Engineer: How does the starting nanobody sit on its target, the Bacteroidales UPF0102 protein IAB91_04435?

Target: MDGKAKKKTGKEGEDEACRFLIDKGHTILERNWRSGHLEIDIISMDMDGIHFVEVKTRRPPMQGNPEESVTAGKQRRIAAAAARYLATRQGRAIGDMECMFDIISIIITGDGDKTVRYYPAAYYPVFV

Starting nanobody: EVQVVESGGGLVQPGGSLRLSCAASGFTSDVIIYMIGWYRQAPGNQHERVAIIDDKGRTNYPDSVKGRFTISRDNAKNTGYLQMNSLKSEDTAVYYCAAYVSSLSGSIYWGQGTQVTVSS

In silico complex, binder last:
Amino acid sequence: MDGKAKKKTGKEGEDEACRFLIDKGHTILERNWRSGHLEIDIISMDMDGIHFVEVKTRRPPMQGNPEESVTAGKQRRIAAAAARYLATRQGRAIGDMECMFDIISIIITGDGDKTVRYYPAAYYPVFV
Amino acid sequence: EVQVVESGGGLVQPGGSLRLSCAASGFTSDVIIYMIGWYRQAPGNQHERVAIIDDKGRTNYPDSVKGRFTISRDNAKNTGYLQMNSLKSEDTAVYYCAAYVSSLSGSIYWGQGTQVTVSS
């Protein structure tokens, strides 16, 4: 069933995104953080602040150019999830730092090579 | 296994000094402590960041302690330090150390806390 292959691809992409962020000087705070139906792929921190990271993993063949944006609806859900994280004991302890919303795009080719594109502070969701 | 242990808390008069230590142990050699942080909580209050230091020595302090508190670290010993000078009654709190490790699974290791009391 394709579910196992899709799950493995998603895990490969998230692992690569975490390695990339660690190499950039981030500390990984959470992976696959959930509160109810709200979810955040990676929560990380550097000296500039807290990063709420969306990971987009693609494997060829792909139709057209991959989109590197997050829809307005998805942005609102991620902002709601971030607000819930910041309300936890751990999040409140560090939440006076700036919050950024990032995108990491991972393309995994058939030979296992990975292309990483990082879009720090890619969008500014409205917390209304 | 992995432990973070604070020490150096106690009772001190206003204007006095204390030095807190944060010893992190039980990590494998492939784990890097990216940041060490000090946080405090007085009864009835939220946690407050007091100081953080990364593995390159960059630091961040809130205005409430800037100029009075200094964070440092000894990477060879996996130990962080918080020098607290010119202590005030409002600095009375339980102080917690956090070790932020750079691993794929993400981990913050918290100590149990050490009481600092500033009173006449």

Analyst: All structures and binding effects here are computed, not measured. Numbering is sequential along each chain, with no antibody scheme.

In the binder's CDR3 loop, Y100 lies against target T27, L29 and M45, while L104 reaches a target helix at C18 and R19. CDR1 meets target G25 and M45, and CDR2 gathers around target M47. From the framework, Y39, H47 and W110 cover target A93, and R49 forms a salt bridge with target D96. This design is the baseline until a mutant scores above it.

Engineer: What does R58→M/S103→F do, in CDR2 and CDR3?

Analyst: Computed binding goes down. In the baseline, R58 rests on target M47 and S103 grazes target I22 and I28. The mutant has no reliable pose, and neither replacement can be blamed alone.

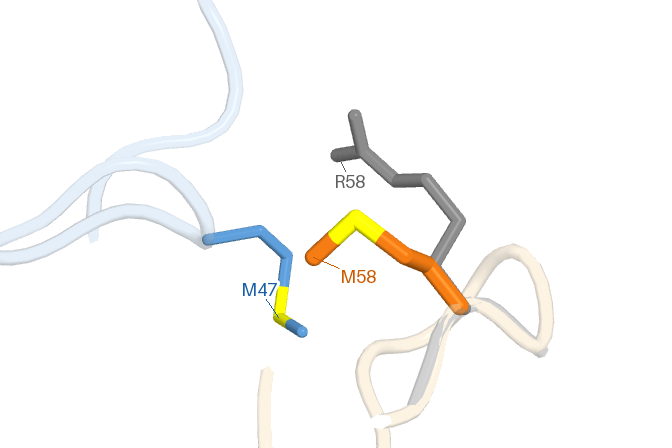
R58→M beside target M47, overlaid on the baseline pose, with the old side chain gray, the new one orange and the target blue. Here and below, any dashes link polar atoms that lie close in one sampled model; only those that persist from model to model count as bonds in the text.

Engineer: And Y100→R in CDR3?

Analyst: It scores below the baseline. The tyrosine covers a largely nonpolar strand surface, target T27, L29 and M45. Arginine's placement is uncertain, but a flexible, charged side chain probably suits that surface less than a ring does.

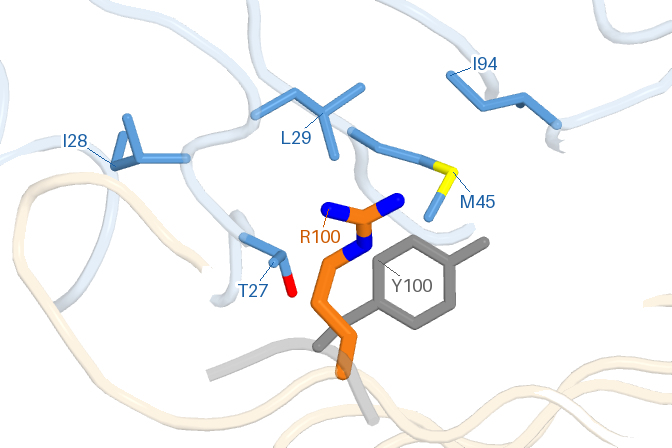
Y100→R with target T27, L29 and M45.

Engineer: What about M35→R/R58→K, in CDR1 and CDR2?

Analyst: This is expected to be a weaker binder. The original residues touch target M45 and M47, respectively. Putting a charge against M45 may be costly, though the paired replacements and lack of a dependable pose leave that open.

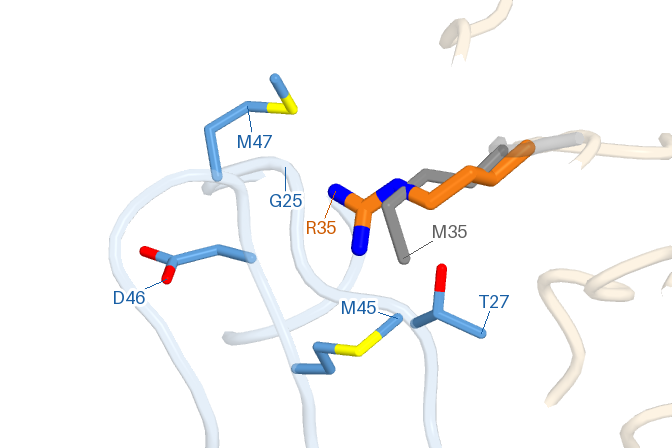
M35→R near target M45, D46 and M47.

Engineer: How does L104→V in CDR3 fare?

Analyst: Computed binding drops. Leucine nestles against target C18 and R19, and its backbone hydrogen bonds to target R31. The shorter valine may not reach that helix as well, but its contacts are unresolved.

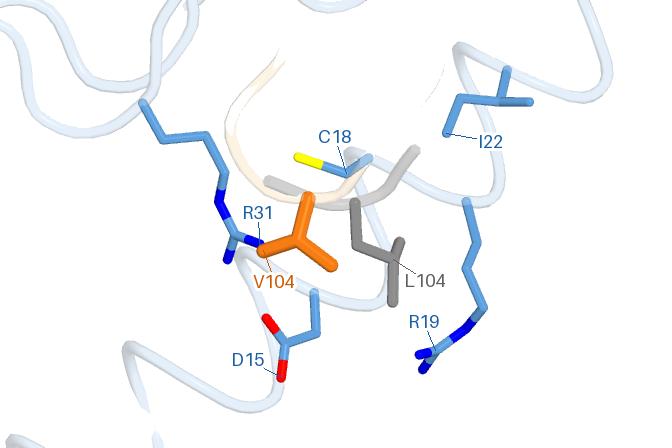
L104→V with target C18, R19 and R31.

Engineer: And V101→P, in the same loop?

Analyst: It scores above the baseline and takes its place. Both residues only brush target T27. Elsewhere, binder M35 gains contact with T27, while binder I108 loses target Q90. Proline restricts the backbone, so it may favor a suitable loop shape.

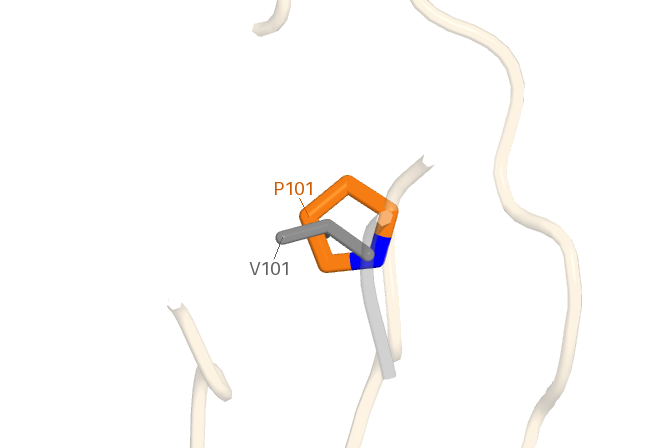
V101→P, with no target residue near enough to draw.

Engineer: With P101 kept, what does G106→L in CDR3 do?

Analyst: Computed binding goes down. Glycine skims target I28 and L29, and leucine skims only I28. Despite some gains elsewhere, binder Y100 loses target L29 and binder L104 loses target R19. The added bulk may shift the loop while burying little itself.

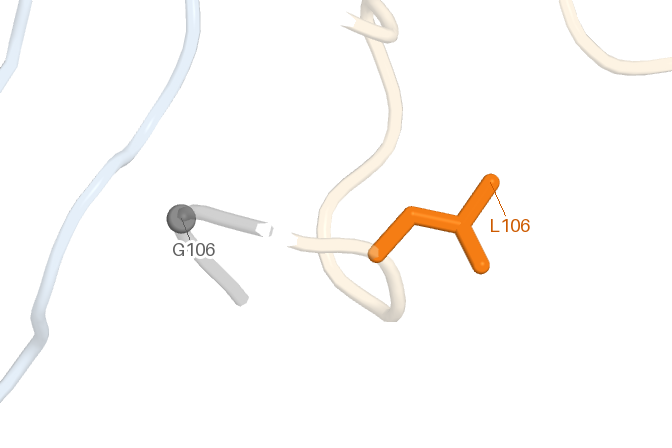
G106→L, with the baseline overlaid on the mutant's pose and no target residue near enough to draw.

Engineer: What about its neighbor, S107→V?

Analyst: A weaker binder is expected. Serine lightly touches target I28, and the mutant cannot be placed reliably. Valine's branching may be awkward here, but the contacts do not settle it.

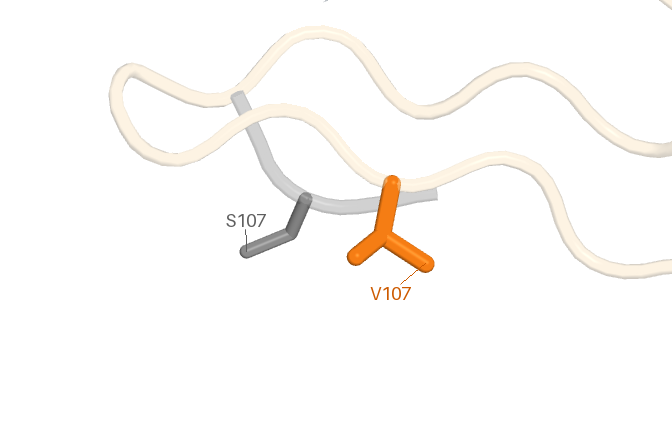
S107→V, with no target residue in drawing range.

Engineer: And Y100→L/S103→G, both in CDR3?

Analyst: That scores far below the baseline. It removes the ring over target T27, L29 and M45, along with a serine at the interface's edge, and no trustworthy pose emerges. Lost packing or a floppier loop could be responsible.

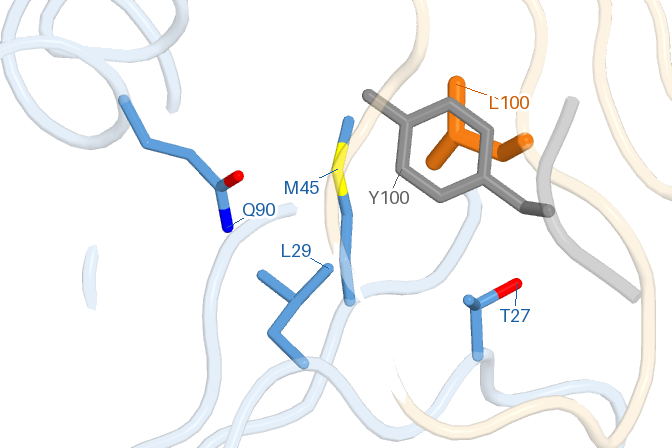
Y100→L with target T27, L29, M45 and Q90.

Engineer: What happens with Y100→F?

Analyst: Computed binding goes up sharply, making this the baseline. Phenylalanine keeps the packing against target T27 and M45. The backbones of binder F100 and P101 now hydrogen bond to T27, and binder S107 pairs backbone to backbone with target I28. Dropping the hydroxyl plausibly lets the ring and loop settle better along this strand.

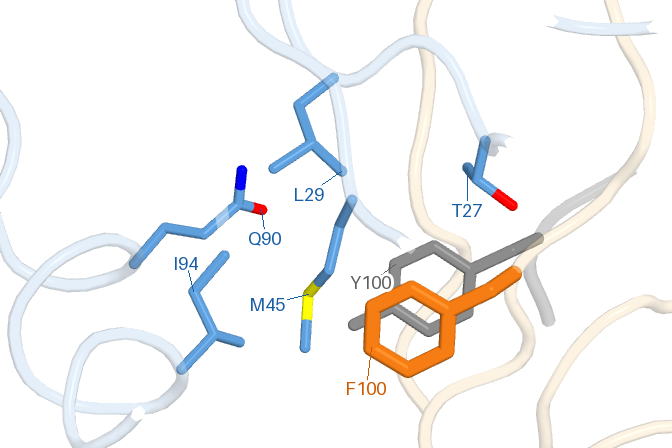
Y100→F among target T27, L29, M45, Q90 and I94.

Engineer: On that background, how does P101→N do?

Analyst: It scores below the baseline. Asparagine retains the backbone bond to target T27, but binder F100 loses its own, and binder S107 trades its backbone pairing with target I28 for a different hydrogen bond. This fits the idea that proline shapes the loop better than valine or asparagine.

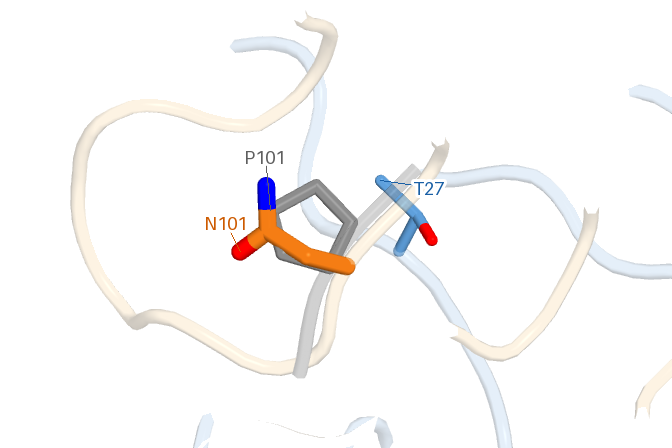
P101→N beside target T27.

Engineer: And S107→A/I108→F in CDR3?

Analyst: This is expected to be a much weaker binder. Position 107 loses its backbone bond with target I28, and position 108 keeps target L29 and Q90 but loses I94. The framework also gives up its salt bridge to target D96 and hydrogen bond to Q90. The larger ring may displace its surroundings, though neither replacement is isolated.

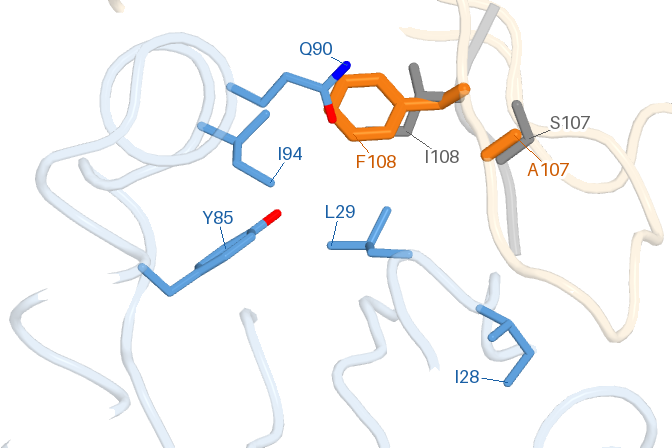
S107→A/I108→F with target I28, L29, Q90 and I94.

Engineer: What about Y34→M/R58→K, in CDR1 and CDR2?

Analyst: Computed binding is about unchanged, so the baseline stays. Tyrosine touches target I22, G25 and H26 and hydrogen bonds to the I22 backbone, whereas methionine keeps only G25. Lysine retains target M47 but lacks the salt bridge that arginine makes to target D48 in this baseline. Those contacts appear dispensable, or are offset as binder I52 gains target M97.

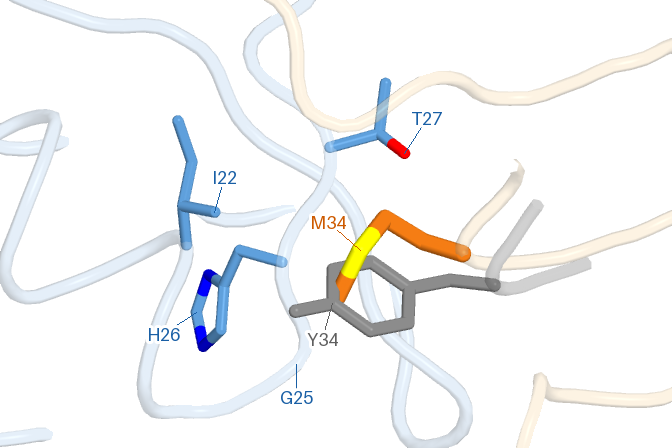
Y34→M with target I22, G25, H26 and T27.

Engineer: And D54→S in CDR2?

Analyst: It scores about level and is not carried forward. Either side chain rests against target M47, suggesting that this loop contact does not need a negative charge.

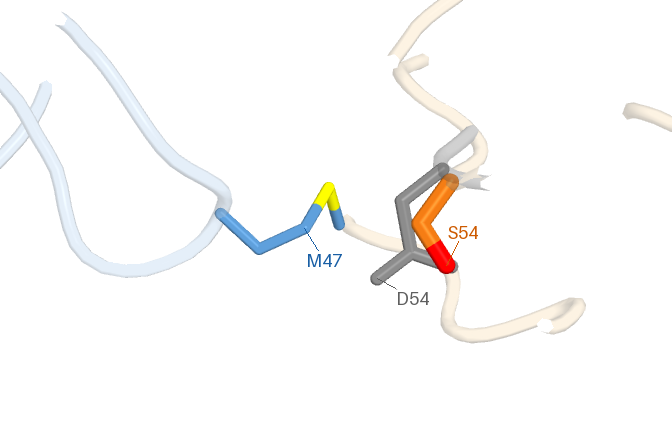
D54→S beside target M47.

Engineer: How does Y34→L/I108→V fare, in CDR1 and CDR3?

Analyst: It is expected to be a stronger binder and becomes the baseline. Leucine keeps only target G25, and valine keeps target Q90 while releasing L29 and I94. Binder F100 now reaches I94 and binder I52 meets target M97, although the salt bridge to target D96 goes. Smaller side chains may let their neighbors fit closer, but the credit belongs to the pair.

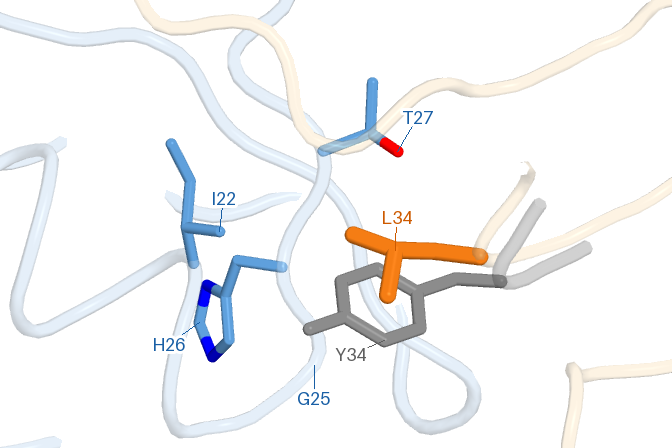
Y34→L with target I22, G25, H26 and T27.

Engineer: What does F100→L do from there?

Analyst: Computed binding falls steeply. The ring spans target T27, L29, M45 and I94, while the leucine mutant has no convincing pose. Both residues are hydrophobic, so the ring's breadth and flatness probably matter.

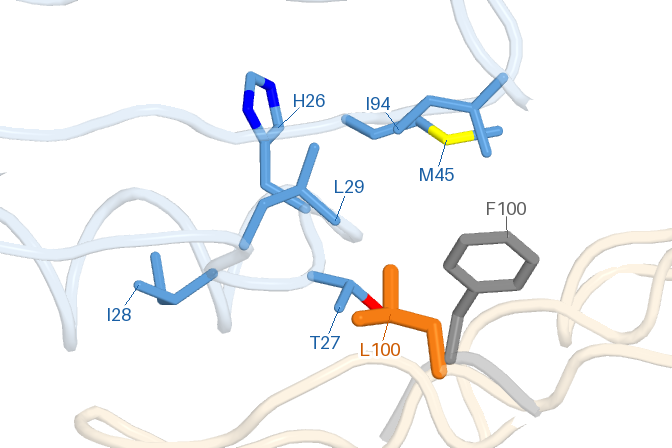
F100→L overlaid on the baseline pose, with target T27, L29, M45 and I94.

Engineer: And S107→G?

Analyst: It scores about the same, and serine stays. Glycine preserves the backbone pairing with target I28, suggesting that this position works mainly through its main chain.

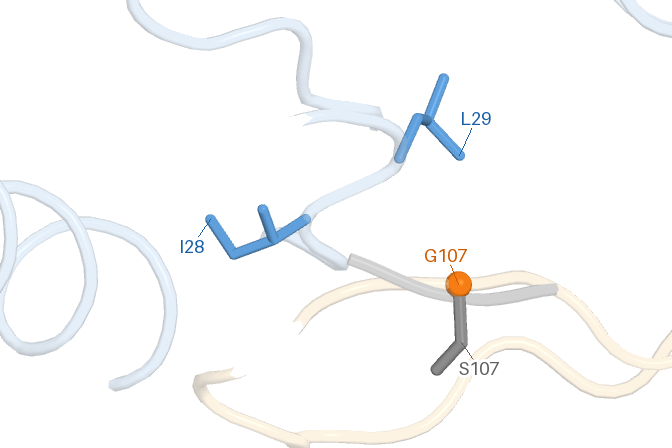
S107→G beside target I28 and L29.

Engineer: Which design ranks highest overall?

Analyst: The mutant carrying Y34→L/Y100→F/V101→P/I108→V scores far above the start and has a confidently predicted interface.

Its sequence: EVQVVESGGGLVQPGGSLRLSCAASGFTSDVIILMIGWYRQAPGNQHERVAIIDDKGRTNYPDSVKGRFTISRDNAKNTGYLQMNSLKSEDTAVYYCAAFPSSLSGSVYWGQGTQVTVSS

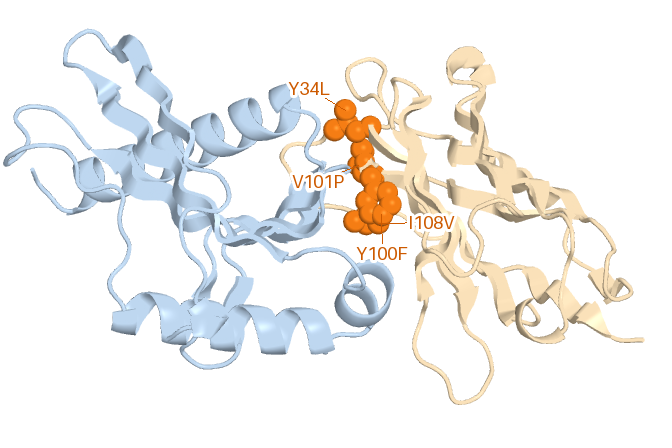
The final complex, with the target pale blue, the binder pale orange and the replaced side chains as orange spheres.

Engineer: So what does this target want from a binder?

Analyst: The predictions favor a nonpolar aromatic ring at binder position 100, covering target T27, L29, M45 and I94. They also favor proline at 101, a backbone at 107 that pairs with target I28, and leucine at 34 together with valine at 108. Around that center, binder L104 meets the target's C18 helix, binder M35 and I52 contact target methionines, and binder Y39 and W110 cover target A93 and I94. Charge at binder position 54 appears optional.

On the binder, the predictions disfavor arginine or leucine at 100, asparagine at 101, valine at 104 or 107, and leucine at 106. Arginine at 35 and phenylalanine at 108 are also suspect, though that evidence comes only from paired replacements.